Researcher: A tryptophan lies among the aromatic residues of this site on a bacterial peptidyl-prolyl cis-trans isomerase. Our binder is a nanobody, numbered sequentially along its chain.

Target: MRILSALAFALASAVPSAQTPAPAKLPAPPDVAAPPADATKTVSGLATKVITPGTGKDHPAKDDVVTVHYTGWKTDGTMFDSSVARGKPSSFGVARVIAGFGEGLQLMVPGEKRRLWIPEALAYKGQREPKGMLVFDVQLIDIPTHAPPDVKAPPTDAKKTASGLAYRMLQQGTGGRHPRSNSQVQVHYTGWTTDGKMFDSSVVRGQPAEFALDGVIAGWTEGLQLMFEGEKTRFWIPEKLAYGGKQAPYGLLVFDVELLKIQ

Starting nanobody: QVQLQESGGGLVQPGGSLRLSCAASGSVSSLLAIGWYRQVPGKERELVATIFRANPTLFADSARGRFTISRGNAKNTVYLQMNNLKPEDTAVYYCWSLKDLSPSDNTWGQGTQVTVSS

Computed backbone of the complex, before any changes:
Amino acid sequence: MRILSALAFALASAVPSAQTPAPAKLPAPPDVAAPPADATKTVSGLATKVITPGTGKDHPAKDDVVTVHYTGWKTDGTMFDSSVARGKPSSFGVARVIAGFGEGLQLMVPGEKRRLWIPEALAYKGQREPKGMLVFDVQLIDIPTHAPPDVKAPPTDAKKTASGLAYRMLQQGTGGRHPRSNSQVQVHYTGWTTDGKMFDSSVVRGQPAEFALDGVIAGWTEGLQLMFEGEKTRFWIPEKLAYGGKQAPYGLLVFDVELLKIQ
Amino acid sequence: QVQLQESGGGLVQPGGSLRLSCAASGSVSSLLAIGWYRQVPGKERELVATIFRANPTLFADSARGRFTISRGNAKNTVYLQMNNLKPEDTAVYYCWSLKDLSPSDNTWGQGTQVTVSS
């Protein structure tokens, strides 16, 4: 089944691939018909209400990717899409979602749950289903494009190899083998310079990247051989193991890498 | 392999402006980095400015505040706008690109001369 709601959301997304039971319908909020009097209305006409305060400090920017759980209803209470019903969070570029959703995300902090009443002018503008005002519950889980707190240098408890590569596992993998130096791998990755600027990200592009490990910078060739499938690891790659100072990006490079598949 | 062609160099007086263009044989948004280096005779090439695939820019200290880098409306073009030019900006300016994480996947243009002289 092609999920029309995911495509109708005008979000850059991969085709869903899971062989799962039909998602359960989630009950609409009690205020689905219209924003309540205590909702905050922005100058664009977006109405929002914080449902659960967040614990994070930073807001997504327009050029960020966010990881969320969300559920969307029409004002009659009909659910048209939900990551919660699918049992897995979704990632979206803030600039690539409908305007009201993107504006709402930029008001949020990680950990926050917020309800959005998105006027039709900030949604699909009557040009496609679903039409009319759309109501979303959104929980902001993470902003993976934000620089990690340890982007300036490896923490003292990071592991370090003889070459000077430093690393720290962020998520344990499920596989039992490592890539070899000549392996082809499929990854998601994001790279920053030590000033916190993101210079590249497959997560922003919305599509995994594939590399031959014998053709990438030396820190990647070494680093990914330490990983298992499903693992996510942060690397601090000294300049000599990156581009050698001969061309940009310069200096220590920091990458978060998720090893999706050894091919 | 992307091919790069620079244009817009020339002679300009101190305090003047020039806009350099780089035309790529393909989309610049698919490149990890694209930008400009310059070379004074007898010296190594040095960074002037680059724009990364994720949109942040990097400028040499000598360029910061005076130069801007942007992608053009055509998906194959990058511009370097150079303002308040000084004699020390005289150099051959090269468009440069890096395709991805492979260090051998870089490409250089043929260069365009910029001369800042009274």
């Amino acid at each position: 089944m092609r999920i029309l709601s995911a495509l109708a959301f005008a979000l850059a997304s991969a085709v869903p691939s899971a062989q799962t039971p039909a998602p359960a319908k989630l009950p609409a909020p009690p205020d689905v018909a219209a924003p309540p009097a205590d909702a905050t209305k922005t100058v664009s006409g977006l109405a929002t209400k914080v449902i659960t305060p967040g614990t994070g400090k930073d807001h997504p920017a327009k050029d960020d990717v966010v990881t969320v759980h969300y559920t969307g209803w029409k004002t009659d209470g009909t659910m048209f899409d939900s990551s919660v019903a699918r049992g897995k969070p979704s990632s979206f570029g803030v600039a690539r979602v409908i305007a009201g959703f993107g504006e709402g995300l930029q008001l949020m902090v990680p950990g926050e749950k917020r309800r959005l009443w998105i006027p039709e002018a900030l949604a699909y503008k009557g040009q496609r289903e679903p039409k009319g005002m759309l109501v979303f519950d959104v929980q902001l889980i993470d902003i993976p494009t934000h620089a990690p707190p340890d982007v300036k240098a490896p923490p003292t408890d990071a592991k370090k190899t003889a070459s000077g590569l430093a690393y720290r596992m962020l998520q344990q993998g499920t596989g039992g083998r490592h890539p070899r130096s000549n392996s082809q791998v499929q990854v998601h990755y994001t790279g920053w310079t030590t000033d916190g600027k993101m210079f590249d990200s497959s997560v922003v592009r919305g599509q995994p990247a594939e590399f031959a490990l014998d053709g990438v910078i030396a820190g990647w060739t070494e680093g990914l051989q330490l990983m298992f499938e499903g693992e996510k690891t942060r690397f601090w790659i000294p300049e000599k193991l990156a581009y050698g100072g001969k061309q940009a990006p310069y200096g220590l490079l920091v990458f978060d890498v998720e090893l999706l598949k050894i091919q | 392999q992307v091919q790069l062609q620079e244009s817009g160099g020339g002679l300009v007086q101190p305090g003047g402006s020039l806009r350099l263009s780089c035309a790529a044989s393909g989309s610049v948004s698919s490149l990890l980095a694209i930008g400009w280096y310059r070379q004074v005779p007898g010296k190594e090439r040095e960074l002037v400015a680059t724009i990364f695939r994720a949109n942040p820019t990097l400028f040499a200290d000598s360029a910061r505040g005076r130069f801007t880098i942007s992608r053009g409306n055509a998906k194959n073009t990058v511009y370097l706008q150079m303002n308040n030019l000084k004699p020390e900006d005289t150099a051959v300016y090269y468009c440069w690109s890096l395709k991805d994480l492979s260090p051998s996947d870089n490409t250089w243009g043929q260069g365009t001369q910029v001369t800042v002289s009274s």

Modeller: Every structure and binding effect here is computed, not measured.

Researcher: Do P56->S and S102->G together push affinity up or down? In CDR2, P56 rests against target K197 and M198; in CDR3, S102 hydrogen-bonds to the backbone of target G215.

Modeller: Up, in the prediction, making this the running best. S56 hydrogen-bonds to the target's M198 backbone, while G102 only grazes the target. Serine offers a backbone NH that proline lacks, which may help, but neither mutation can take sole credit.

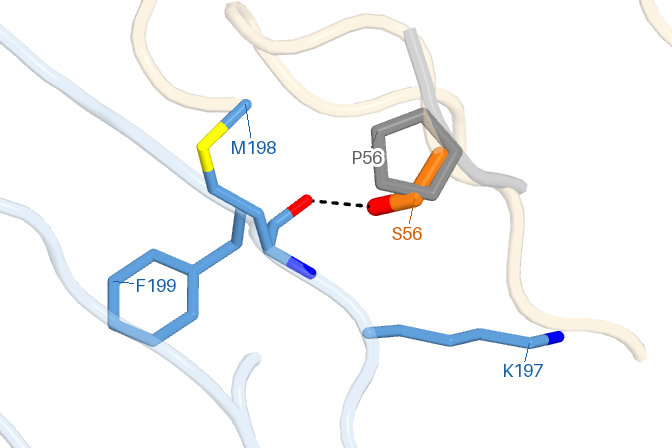
P56->S beside target K197, M198 and F199, with the old side chain gray, the new one orange and target residues blue. These views use one predicted model apiece and draw its polar contacts as dashes; some don't hold up in repeat predictions, and the text doesn't count them.

Researcher: In what direction, if any, would W96->Q with L98->I move binding? These CDR3 residues lie against target Q247 and A248, and Y243, respectively.

Modeller: Sharply downward, as modelled, with no reliable pose. Losing the broad indole or reshaping the leucine could spoil the fit.

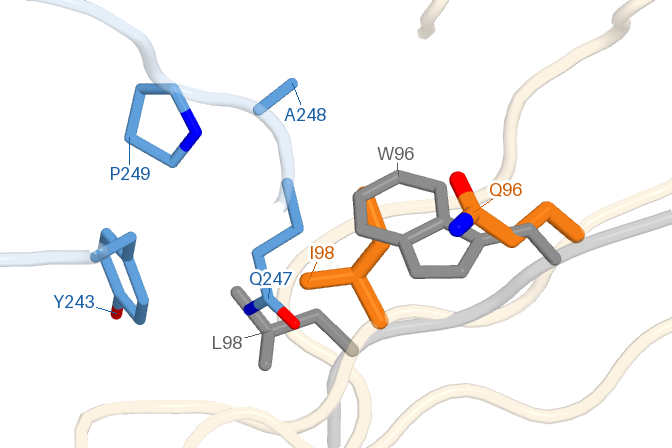
W96->Q and L98->I near target Y243, Q247, A248 and P249.

Researcher: Categorise G102->K: affinity-enhancing, reducing or neutral. The glycine brushes target G215, V216, I217 and Y243.

Modeller: Predicted to be enhancing, so we carry it forward. K102 leans on target G215, and binder P103 gains packing against target I217 and Y243, although binder L101 loses a hydrogen bond. Replacing flexible glycine may steady the loop.

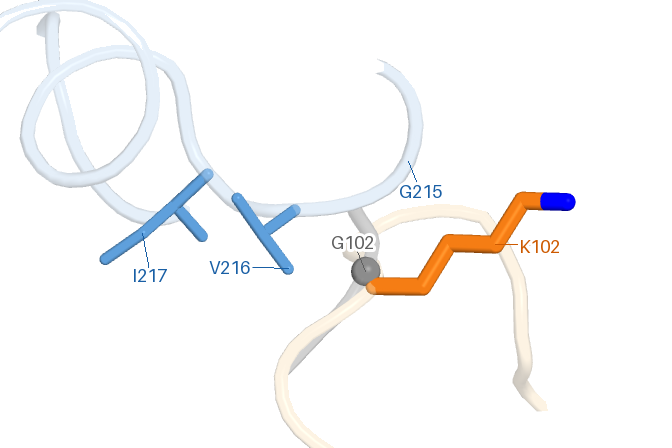
G102->K beside target G215, V216 and I217.

Researcher: Should S56->P with N106->S bind worse than the running best? S56 bonds to the target's M198 backbone, and N106 in CDR3 hardly reaches target Q247.

Modeller: Yes, it is expected to bind worse. Proline packs against target K197 and M198 without that bond, and binder T57 loses its bond to K197. S106 remains marginal, so I suspect the proline, though it isn't isolated.

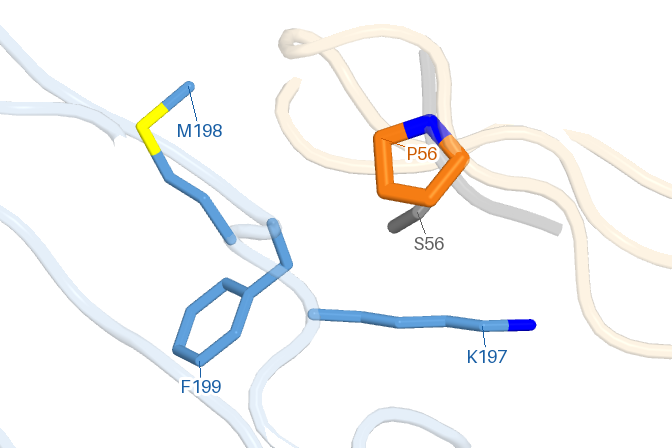
S56->P beside target K197, M198 and F199.

Researcher: Should I expect R53->Y to leave binding intact or change it? This CDR2 arginine has a backbone bond to target F199 and a salt bridge to D200, but lies against the like-charged R205.

Modeller: Change it, much for the worse, by prediction. Tyrosine keeps the backbone bond and touches target V204 and R205. The lost salt bridge apparently outweighs any relief from repulsion.

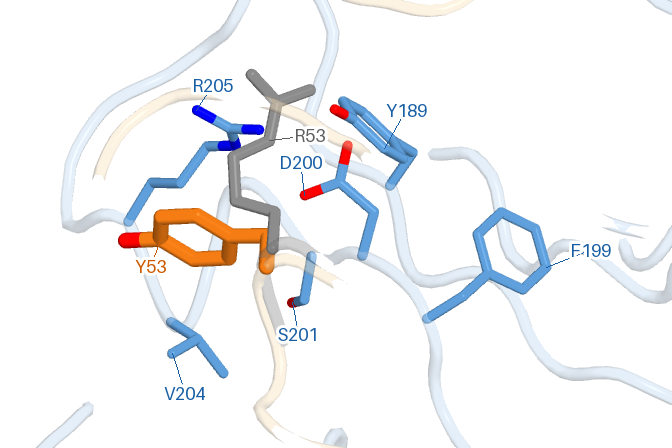
R53->Y among target Y189, F199, D200, V204 and R205.

Researcher: Does L58->Q raise or lower affinity? This CDR2 leucine sits against target Y250.

Modeller: It raises predicted affinity and becomes the running best. Glutamine packs against target P249 and Y250 and hydrogen-bonds to the Y250 backbone, which leucine's side chain cannot do. Binder W96 and P103 also gain bonds to target Q247, so the benefit may be distributed.

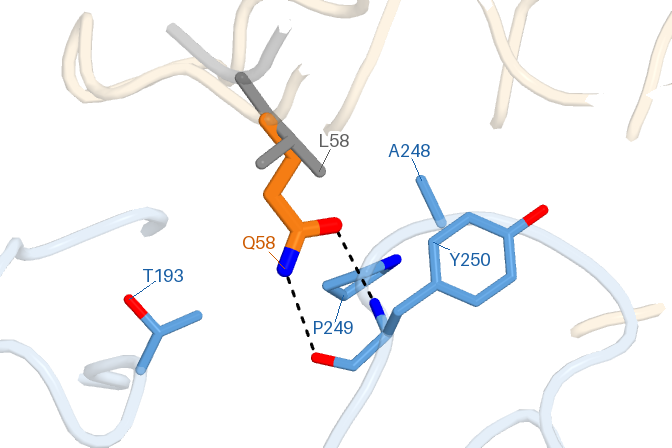
L58->Q beside target A248, P249 and Y250.

Researcher: Which way, if any, would L98->G with P103->Q move binding? L98 touches target Y243; P103 touches V216, I217 and Y243, and its backbone bonds to Q247.

Modeller: Far downward, in the model. G98 makes no lasting contact, while Q103 touches target I217 and bonds to the A242 backbone. Both give up Y243, and both could loosen CDR3.

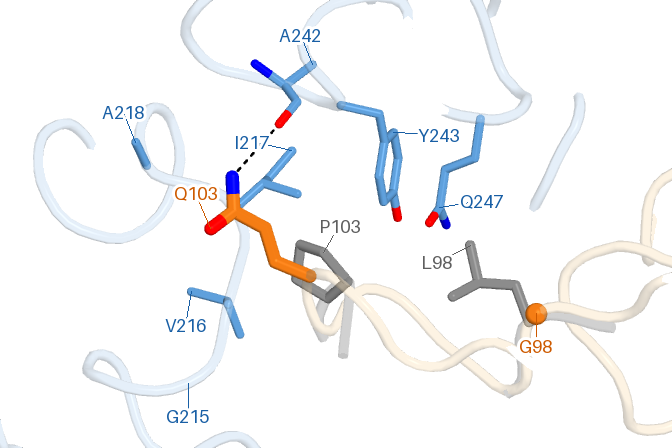
L98->G and P103->Q near target V216, I217, A242, Y243 and Q247.

Researcher: How would you categorise S56->A? The serine touches target K197 and bonds to the M198 backbone.

Modeller: Affinity-neutral, as computed, so serine stays. Alanine touches target K197 and F199 and bonds to M198 through its own backbone, suggesting that the hydroxyl is dispensable.

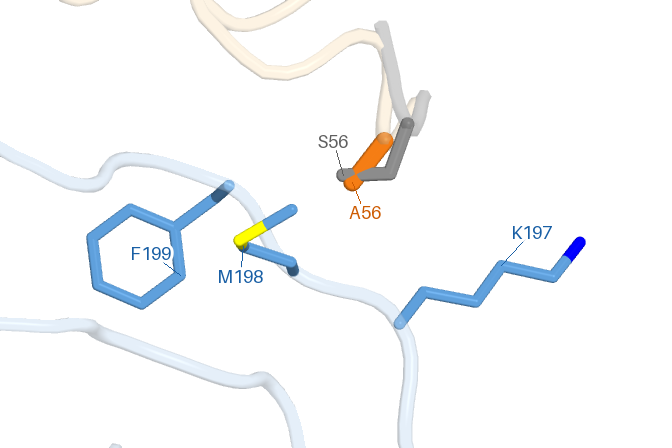
S56->A beside target K197, M198 and F199.

Researcher: Should K102->N bind worse than the running best? The lysine rests on target G215.

Modeller: Yes, far worse in the prediction. Asparagine keeps that contact and adds a bond to the G215 backbone, so local contacts don't explain it. Binder W96, D100 and P103 each lose an interaction, perhaps reflecting a disturbed loop.

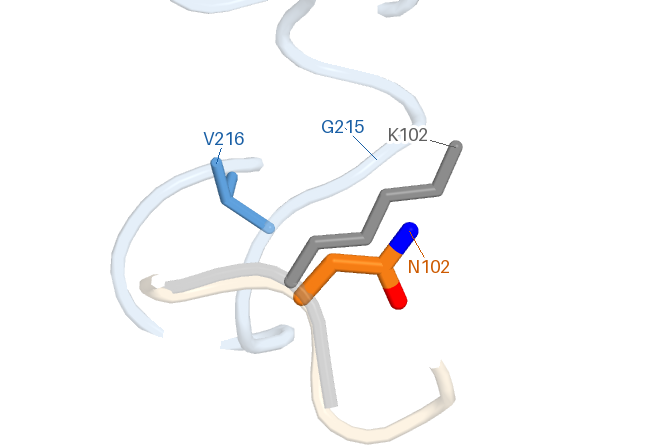
K102->N beside target G215 and V216.

Researcher: Would S56->K preserve binding or change it? Again, the serine meets target K197 and M198.

Modeller: Modelled binding changes greatly for the worse, and no trustworthy pose emerges. A long, positive side chain may be crowded here or repelled by target K197.

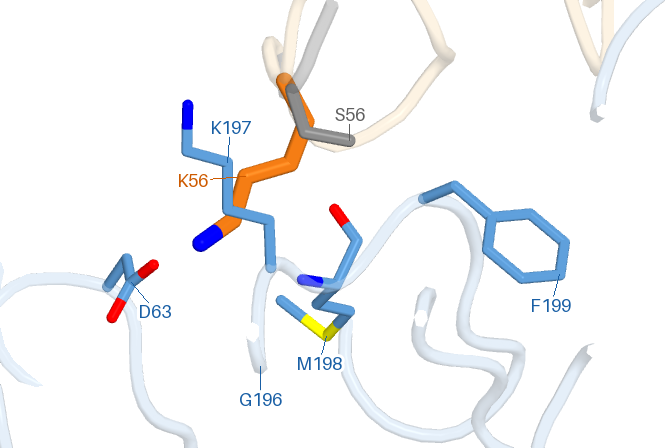
S56->K, laid onto the earlier design's pose, near target D63, K197, M198 and F199.

Researcher: Does Q58->V push affinity up or down? The glutamine contacts target P249 and Y250 and bonds to the latter's backbone.

Modeller: Steeply down, by prediction. Valine holds no stable contact, and binder W96 loses its bond to target Q247. Valine is probably too short, and it lacks the amide.

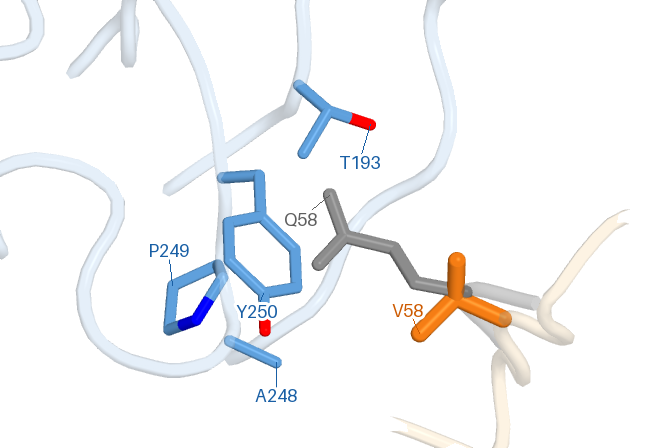
Q58->V near target A248, P249 and Y250.

Researcher: Where would L101->A move binding? This CDR3 leucine nestles among target Y189, F211, V216, W220 and F255, with a backbone bond to I217.

Modeller: Far downward, as computed. The pose shifts and alanine has no persistent contact. A methyl group presumably cannot fill the hydrophobic pocket that leucine occupies.

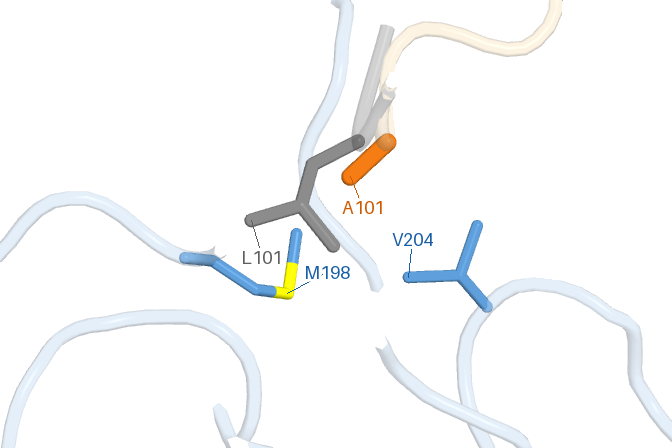
L101->A, with the old binder laid onto the new pose, near target M198 and V204.

Researcher: Categorise L32->V with R53->Y. L32, in CDR1, lies against target D200, the salt-bridge partner of binder R53.

Modeller: Affinity-reducing, in the prediction. Valine still touches target D200 and tyrosine touches R205, but the salt bridge is gone. The drop is milder than with R53->Y alone, though that design lacked Q58, so we can't credit valine.

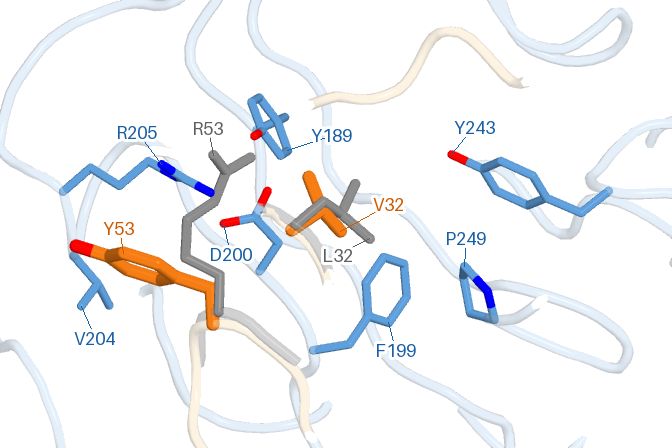
L32->V and R53->Y near target F199, D200 and R205.

Researcher: Should L32->W bind worse than the running best? The leucine's only partner is target D200.

Modeller: Yes, it is predicted to be much worse. Tryptophan reaches target F199, Y243 and P249 and bonds to D200, while binder W96 loses its bond to target Q247. The added contacts don't explain the drop; the bulk may strain the fit.

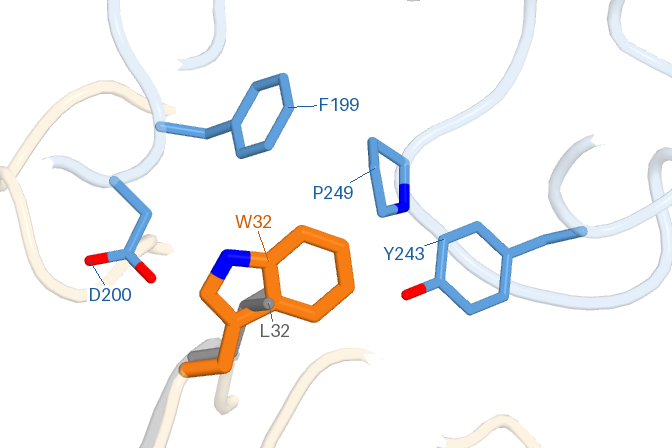
L32->W among target F199, D200, Y243 and P249.

Researcher: Which design is best overall?

Modeller: The one carrying P56->S, L58->Q and S102->K, predicted to bind far better than the start, with a confidently modelled interface.

Final nanobody: QVQLQESGGGLVQPGGSLRLSCAASGSVSSLLAIGWYRQVPGKERELVATIFRANSTQFADSARGRFTISRGNAKNTVYLQMNNLKPEDTAVYYCWSLKDLKPSDNTWGQGTQVTVSS

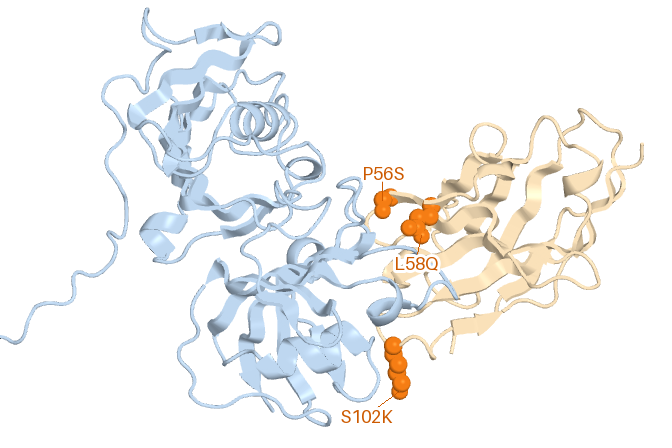
The whole final complex, with the target pale blue, the binder pale orange and side chains that differ from the start as orange spheres.

Researcher: What does this target want from a binder?

Modeller: The predictions favor leucine at binder 101, filling the pocket around target W220, and arginine at 53, pairing with target D200. They favor a small residue with a backbone NH at 56, glutamine at 58 to reach the target's Y250 backbone, and lysine at 102. Binder W96, L98 and P103 seem worth keeping against target Y243 and Q247, though they were changed only in pairs.

The predictions argue against shrinking binder 101 or 58, removing the salt bridge, or placing lysine at 56, asparagine at 102 or tryptophan at 32, even when a substitution adds contacts.